Designing a minibinder against a Bacillota DUF2508 family protein

How can a small helical protein grip a surface where greasy and charged side chains lie together? The mostly helical site on this DUF2508 family protein from a Bacillota bacterium mixes aromatic and aliphatic groups with acids and bases, so a binder must cover the former without leaving the latter buried and unpaired. All structures and outcomes here come from a computational model and remain plausible but untested predictions.

Target sequence: MKEFSFRKRSKQAPEETTLEDEVRAACREWQLAEQIFREVQPEFIDSAILHWKSMEERYRVLLRRILSERTANEV

Starting binder, 89 residues: DDELEEEVVELFVEAFGLDDEDVREVREEMRDPIRRIANDPHAPDFIVAAYRVARRFSDDAGEIKELLLRLLDKVLRFIAAAEARRRRQ

Predicted structure:
Amino acid sequence: MKEFSFRKRSKQAPEETTLEDEVRAACREWQLAEQIFREVQPEFIDSAILHWKSMEERYRVLLRRILSERTANEV
Amino acid sequence: DDELEEEVVELFVEAFGLDDEDVREVREEMRDPIRRIANDPHAPDFIVAAYRVARRFSDDAGEIKELLLRLLDKVLRFIAAAEARRRRQ
Repeated sequence: MKEFSFRKRSKQAPEETTLEDEVRAACREWQLAEQIFREVQPEFIDSAILHWKSMEERYRVLLRRILSERTANEV
Repeated sequence: DDELEEEVVELFVEAFGLDDEDVREVREEMRDPIRRIANDPHAPDFIVAAYRVARRFSDDAGEIKELLLRLLDKVLRFIAAAEARRRRQ
């Protein structure tokens, strides 16, 4: 009866990162990436567009995942 | 859509002073991105496509970015208008 207690307690940090929280954060990051694209100096267009597209793809993946979980849990 | 396509072509012409052959090229290259935004409204994918096309006509990053910002505003308005029309039935 010993160090397993540390492992149980450490899961508190992961509990703050629910899938719903990840979807909200991804949405905010996607919106921020659009604003960054609007504001960057022209020589940074490439990286800003790629970052913006990356944040959108991440958001789309997370949306698909949460929808899949809801459908599976409603059985 | 046809209306968005004409607005997109106009912005490219205003940005780069395109002749008729270049206009035809822009129209062909942007047709699929425009169709996609009408069915699956993801502005970054549209802007990536427009950026790749714009680089064929200019080396000037400032000119290109100005065009992309104008295109982004048009696309976002198009998306908002399409959503409003759907809500009316």

Each trial mutates the incumbent, the best binder so far, and is judged against it.

Trial 1. Binder I47, in helix 3, lies against target F37, I49 and W52, and L68, in helix 4, also meets F37. What does I47F/L68M do? Prediction: The binder is less likely to bind, by the model. Both new side chains keep the same partners, but binder V48 loses target I49, while K65 and L69 lose contacts with target F37. The new shapes may displace their neighbors, though neither mutation can be blamed alone.

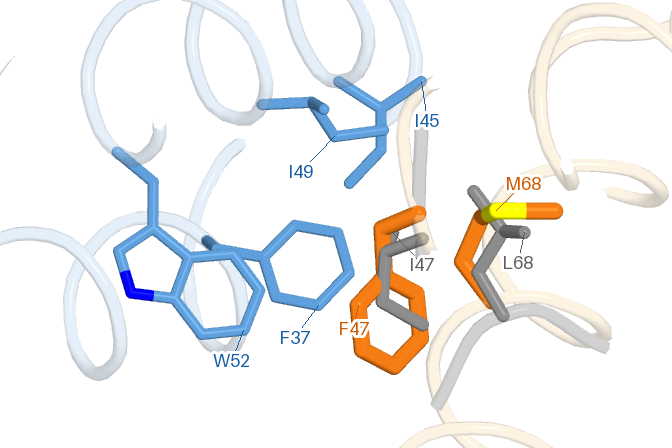
I47F/L68M near target F37, I49 and W52, with old side chains gray, new ones orange and target residues blue. In every panel, a dashed line is a polar contact in that particular model; a bond that most other predictions lack is treated as absent in the text.

Trial 2. Binder K65, in helix 4, hydrogen-bonds to the backbone of target F37, R38 and V40 and rests against V40, P42 and I45. How does K65Y fare? Prediction: Predicted affinity decreases sharply, and the model cannot place the binder reliably. Lysine's flexible chain and ammonium tip suit a cluster of backbone carbonyls, which an aromatic ring probably cannot serve.

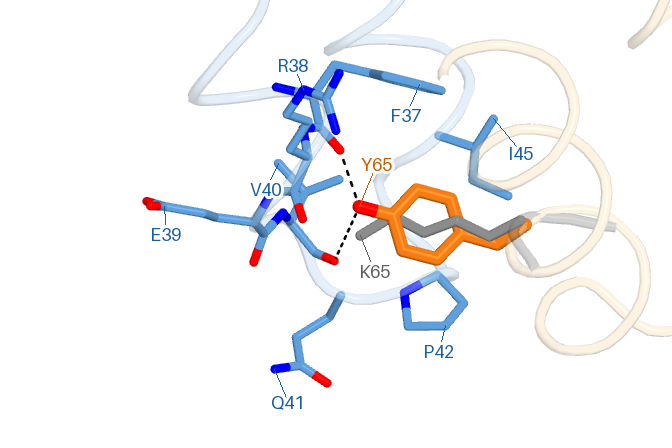
K65Y beside the target stretch from F37 to I45.

Trial 3. Binder H42, in a loop, touches and hydrogen-bonds to target E56 and R60, while A43, in helix 3, touches W52. What follows from H42R/A43P? Prediction: This variant is predicted to bind far better and becomes the incumbent. R42 still lies along E56 and R60 and adds a salt bridge to target E57, despite the positive R60 nearby. P43 stays on W52 and may stiffen the start of its helix. Either mutation, or both, could account for the gain.

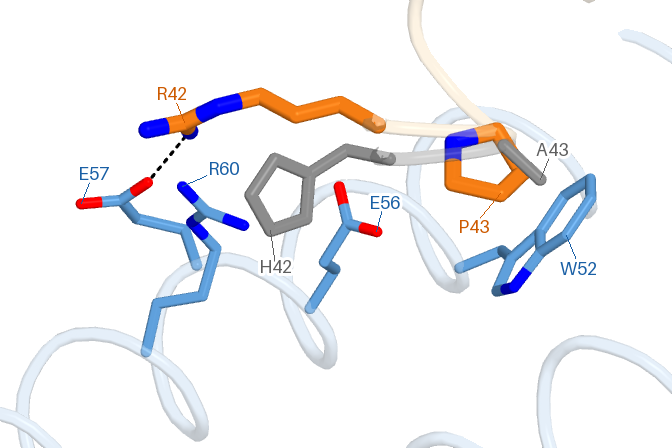
H42R/A43P with target W52, E56, E57 and R60.

Trial 4. Binder G62, in helix 4, only grazes target P42. Does G62S matter? Prediction: It is predicted to be harmless but no help, so glycine stays. Serine makes the same glancing contact, suggesting that the position is peripheral.

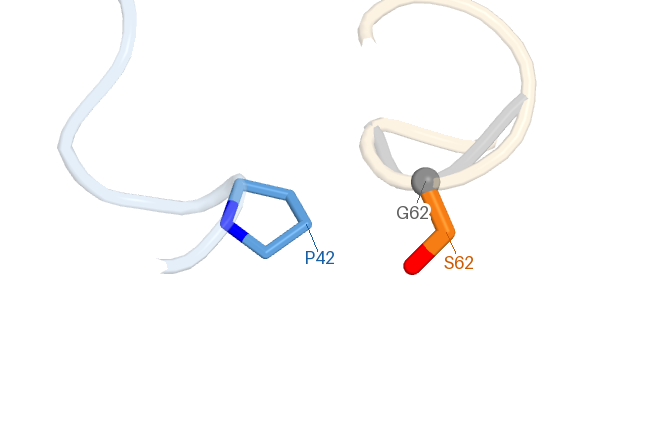
G62S next to target P42.

Trial 5. Binder R42 lies along target E56 and R60 and pairs with E57, but shares R60's charge. What happens on reversing the charge with R42E? Prediction: The mutation is expected to hurt, and arginine stays. E42 forms a salt bridge with R60 but gives up E57 and sits close to the acidic E56. That repulsion and the lost pairing probably outweigh the new bridge.

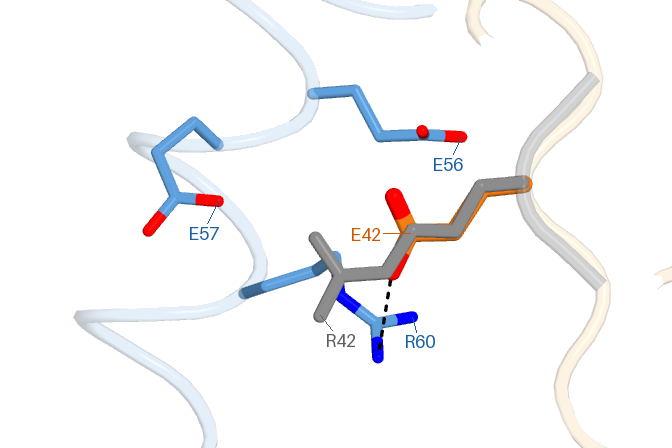
R42E among target E56, E57 and R60.

Trial 6. Binder R42 contacts target E56, E57 and R60, and L68 touches target F37. What is the effect of R42L/L68R? Prediction: The model finds binding much less likely and settles on no dependable arrangement. Leucine cannot form a salt bridge, and arginine brings a charge to a hydrophobic contact. Either could be responsible.

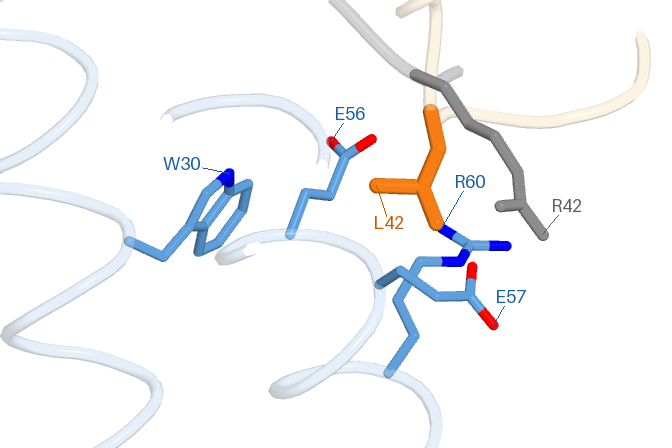
R42L near target W30, E56, E57 and R60, with the variant overlaid on the incumbent's pose.

Trial 7. Binder D40, in the loop, forms a salt bridge with target R60. What does D40Q change? Prediction: Predicted affinity is about level, and aspartate stays. Glutamine makes no lasting contact with the target, so the bridge seems to contribute little, perhaps because water competes for it.

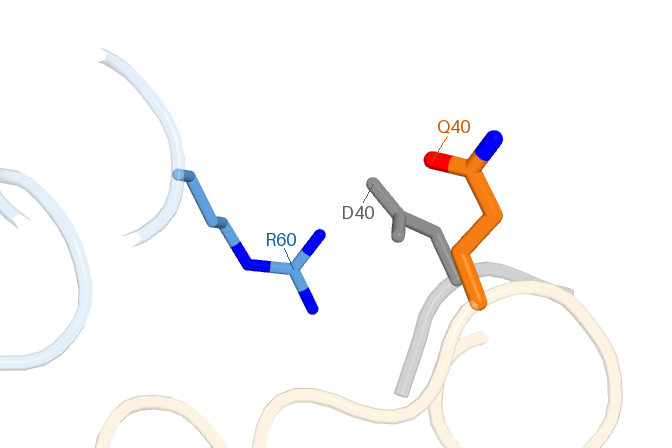
D40Q beside target R60.

Trial 8. Binder L68 rests on target F37. How does its isomer do, in L68I? Prediction: The variant is predicted to bind far worse. I68 still touches F37, but binder K65 loses its hydrogen bond to the F37 backbone and its contact with target R38. Branching near the backbone may shift helix 4. The methionine variant in trial 1 lost the same bond, hinting that leucine's shape helps position K65.

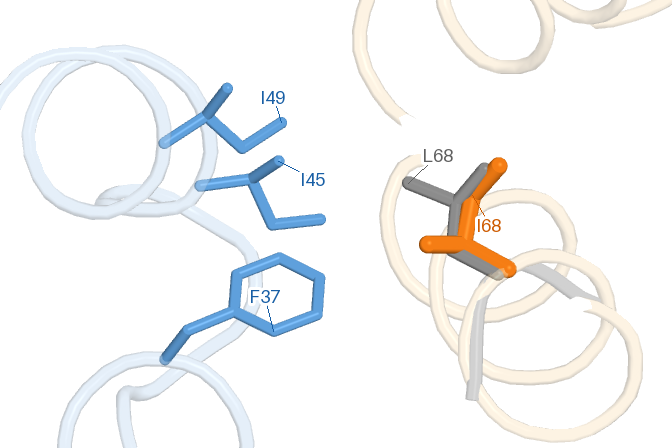
L68I with target F37, I45 and I49.

Trial 9. Binder L76, in helix 4, just brushes target E34 and R38. What comes of L76N? Prediction: The mutation is predicted to be helpful and joins the incumbent. N76 hydrogen-bonds to E34. A small amide probably suits this charged edge better than a leucine with little to cover.

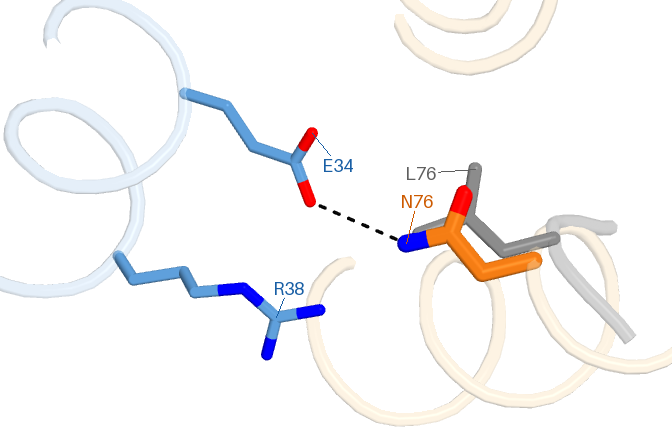
L76N near target E34 and R38.

Trial 10. Binder P43 sits against target W52. How does P43Y compare? Prediction: Predicted affinity decreases, so proline remains. Y43 keeps W52 and adds a backbone hydrogen bond to target E56, but binder R42 loses contact with E56, and N76 loses its bond to target E34. The larger ring, or the loss of proline's rigidity, may shift the binder.

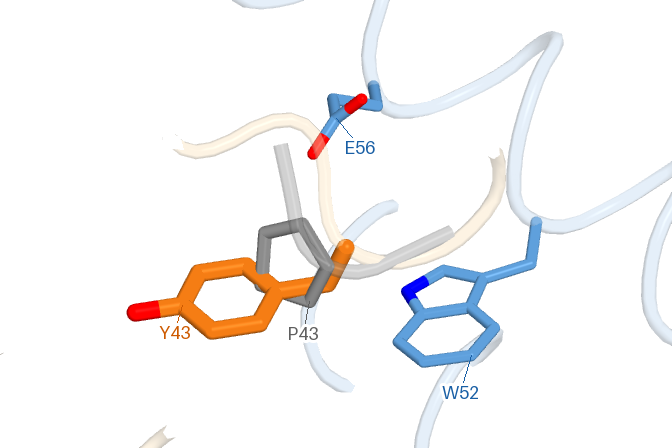
P43Y with target W52 and E56.

Trial 11. Binder L69, in helix 4, leans on target F37 and R38. What does an acid do here, in L69E? Prediction: The binder is about as likely to bind, by the model, and leucine is kept. E69 scarcely reaches either residue and forms no salt bridge. Binder K65 gains contact with F37, which may compensate.

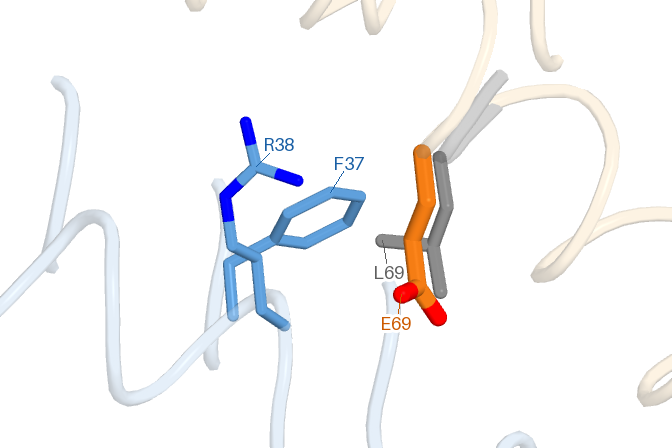
L69E beside target F37 and R38.

Trial 12. Binder Y51, in helix 3, touches target I45 and D46 and hydrogen-bonds to D46. K65 bonds to the backbone of target F37, R38 and V40. What results from Y51F/K65F? Prediction: The pair is expected to hurt badly, and no reliable complex emerges. Both side chains lose their hydrogen-bonding groups. Given trial 2, replacing K65 could be explanation enough, so the worth of Y51's hydroxyl is unresolved.

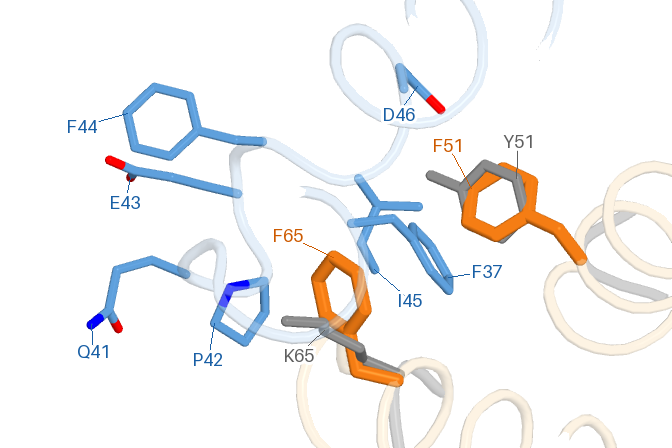
Y51F/K65F near target F37, P42, I45 and D46, with the variant overlaid on the incumbent's pose.

Trial 13. Binder R42 still lies along target E56 and R60 and pairs with E57. What about R42Y? Prediction: A large drop in affinity is predicted. Y42 keeps contact with E56 and R60, and binder Y51 picks up target I49, but the E57 salt bridge is gone. As in trial 5, that pairing seems valuable to this incumbent.

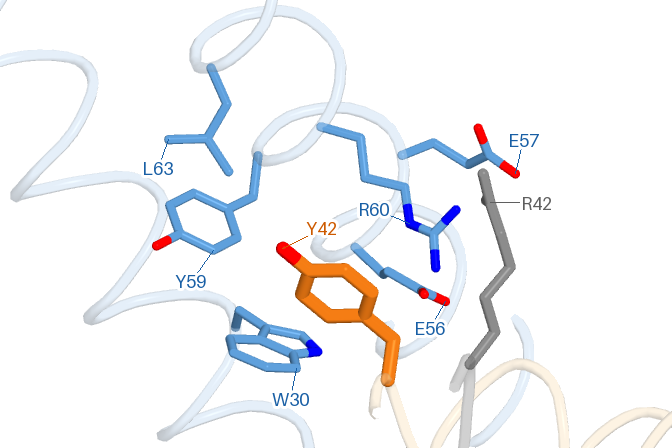
R42Y with target W30, E56, E57, Y59 and R60.

Trial 14. Binder P44, in helix 3, touches target W52, K53 and E56. Which way does P44A go? Prediction: It is predicted to bind better and becomes the incumbent. Alanine keeps those contacts and has the backbone NH that proline lacks. The backbones of A44 and binder D45 now hydrogen-bond to E56, the likely source of the gain. Binder P43 also reaches target W30, and V48 meets I49. In exchange, binder I47 leaves target F37, and R42 loses both E56 and the E57 bridge.

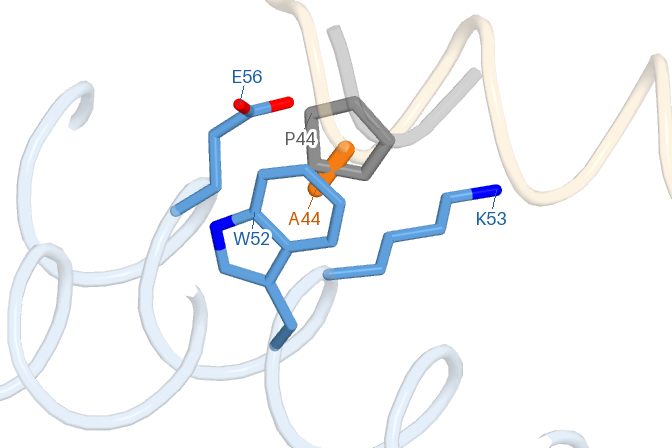
P44A against target W52, K53 and E56.

Trial 15. Binder D73, in helix 4, forms a salt bridge with target R38. What does D73H do? Prediction: The computed affinity hardly moves, so aspartate stays. H73 has no steady partner, and binder L72 loses target F37 and R38, while R42 regains its bridge to target E57. These shifts may cancel, or the R38 bridge may matter little.

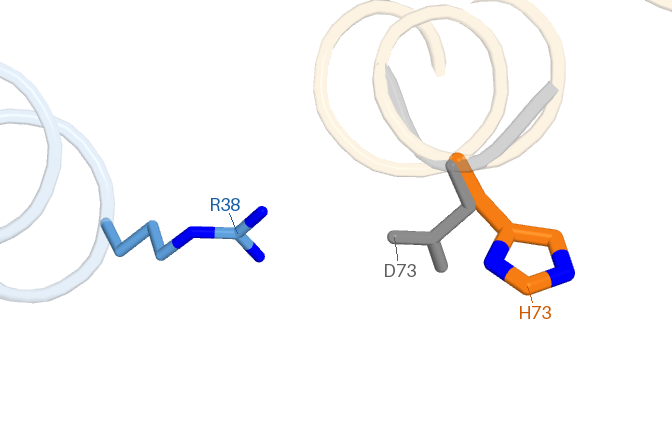
D73H next to target R38.

Trial 16. Binder D40 pairs with target R60. Does the longer acid in D40E make a difference? Prediction: The mutation is predicted to be neutral and is not adopted. E40 keeps the bridge, while binder V48 loses target L50. Together with trial 7, this suggests a tolerant position.

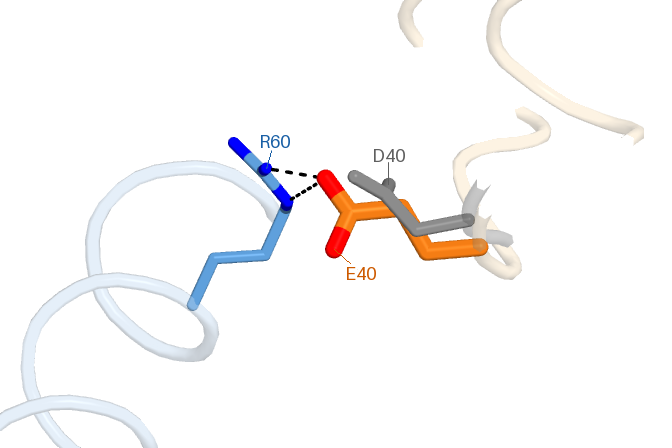
D40E beside target R60.

Trial 17. With A44 in place, binder R42 touches only the like-charged target R60. How does R42Y fare in this setting? Prediction: It is predicted to bind about equally well, and arginine remains. Y42 contacts target W30, E56, Y59 and R60. Binder I47 gains target I49 and N76 regains its bond to E34, while V48 loses L50. The mutation that was so costly in trial 13 probably costs little now because there is no E57 bridge to lose and the ring finds aromatic partners.

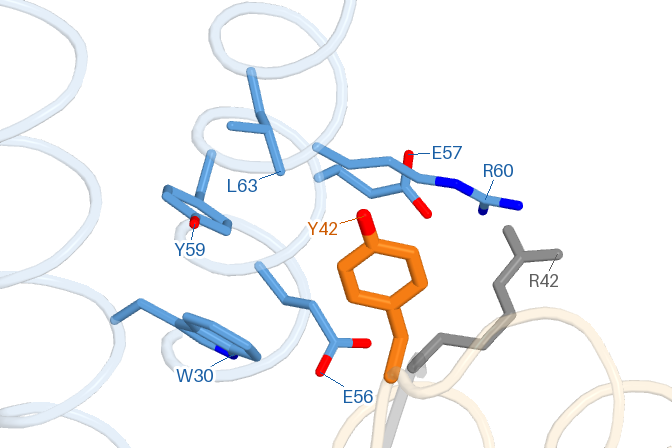
R42Y among target W30, E56, Y59 and R60.

The best design is the incumbent from trial 14, carrying H42R/A43P/P44A/L76N. It is predicted to bind far better than the starting binder, and the model is confident of its interface.

Final sequence: DDELEEEVVELFVEAFGLDDEDVREVREEMRDPIRRIANDPRPADFIVAAYRVARRFSDDAGEIKELLLRLLDKVNRFIAAAEARRRRQ

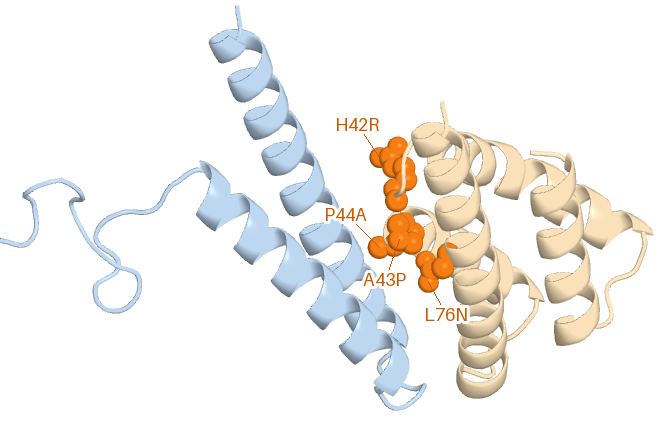
The whole final complex, with the target pale blue, the binder pale orange and side chains that differ from the start as orange spheres.

What does this target want? In helix 4, the predictions favor lysine at binder position 65, bonding to the backbone of target F37, R38 and V40, and leucine at 68, against F37. In helix 3, they favor proline at 43, against target W30 and W52, followed by alanine at 44, whose free backbone NH can meet target E56. Binder I47, V48, Y51 and L72 cover the hydrophobic surface around target F37, I45, I49 and W52, and D45 pairs with K53, though none was tested alone.

At binder position 42, arginine is favored while it can reach target E57, and tyrosine does about as well once A44 is present. Position 76 favors asparagine over leucine, although its bond to target E34 is absent from the final model. Positions 40, 62, 69 and 73 tolerate the substitutions tried. The predictions argue against aromatic rings at 65, isoleucine at 68, tyrosine at 43 and glutamate at 42, and against any new contact that comes at the expense of K65's hold on the target backbone.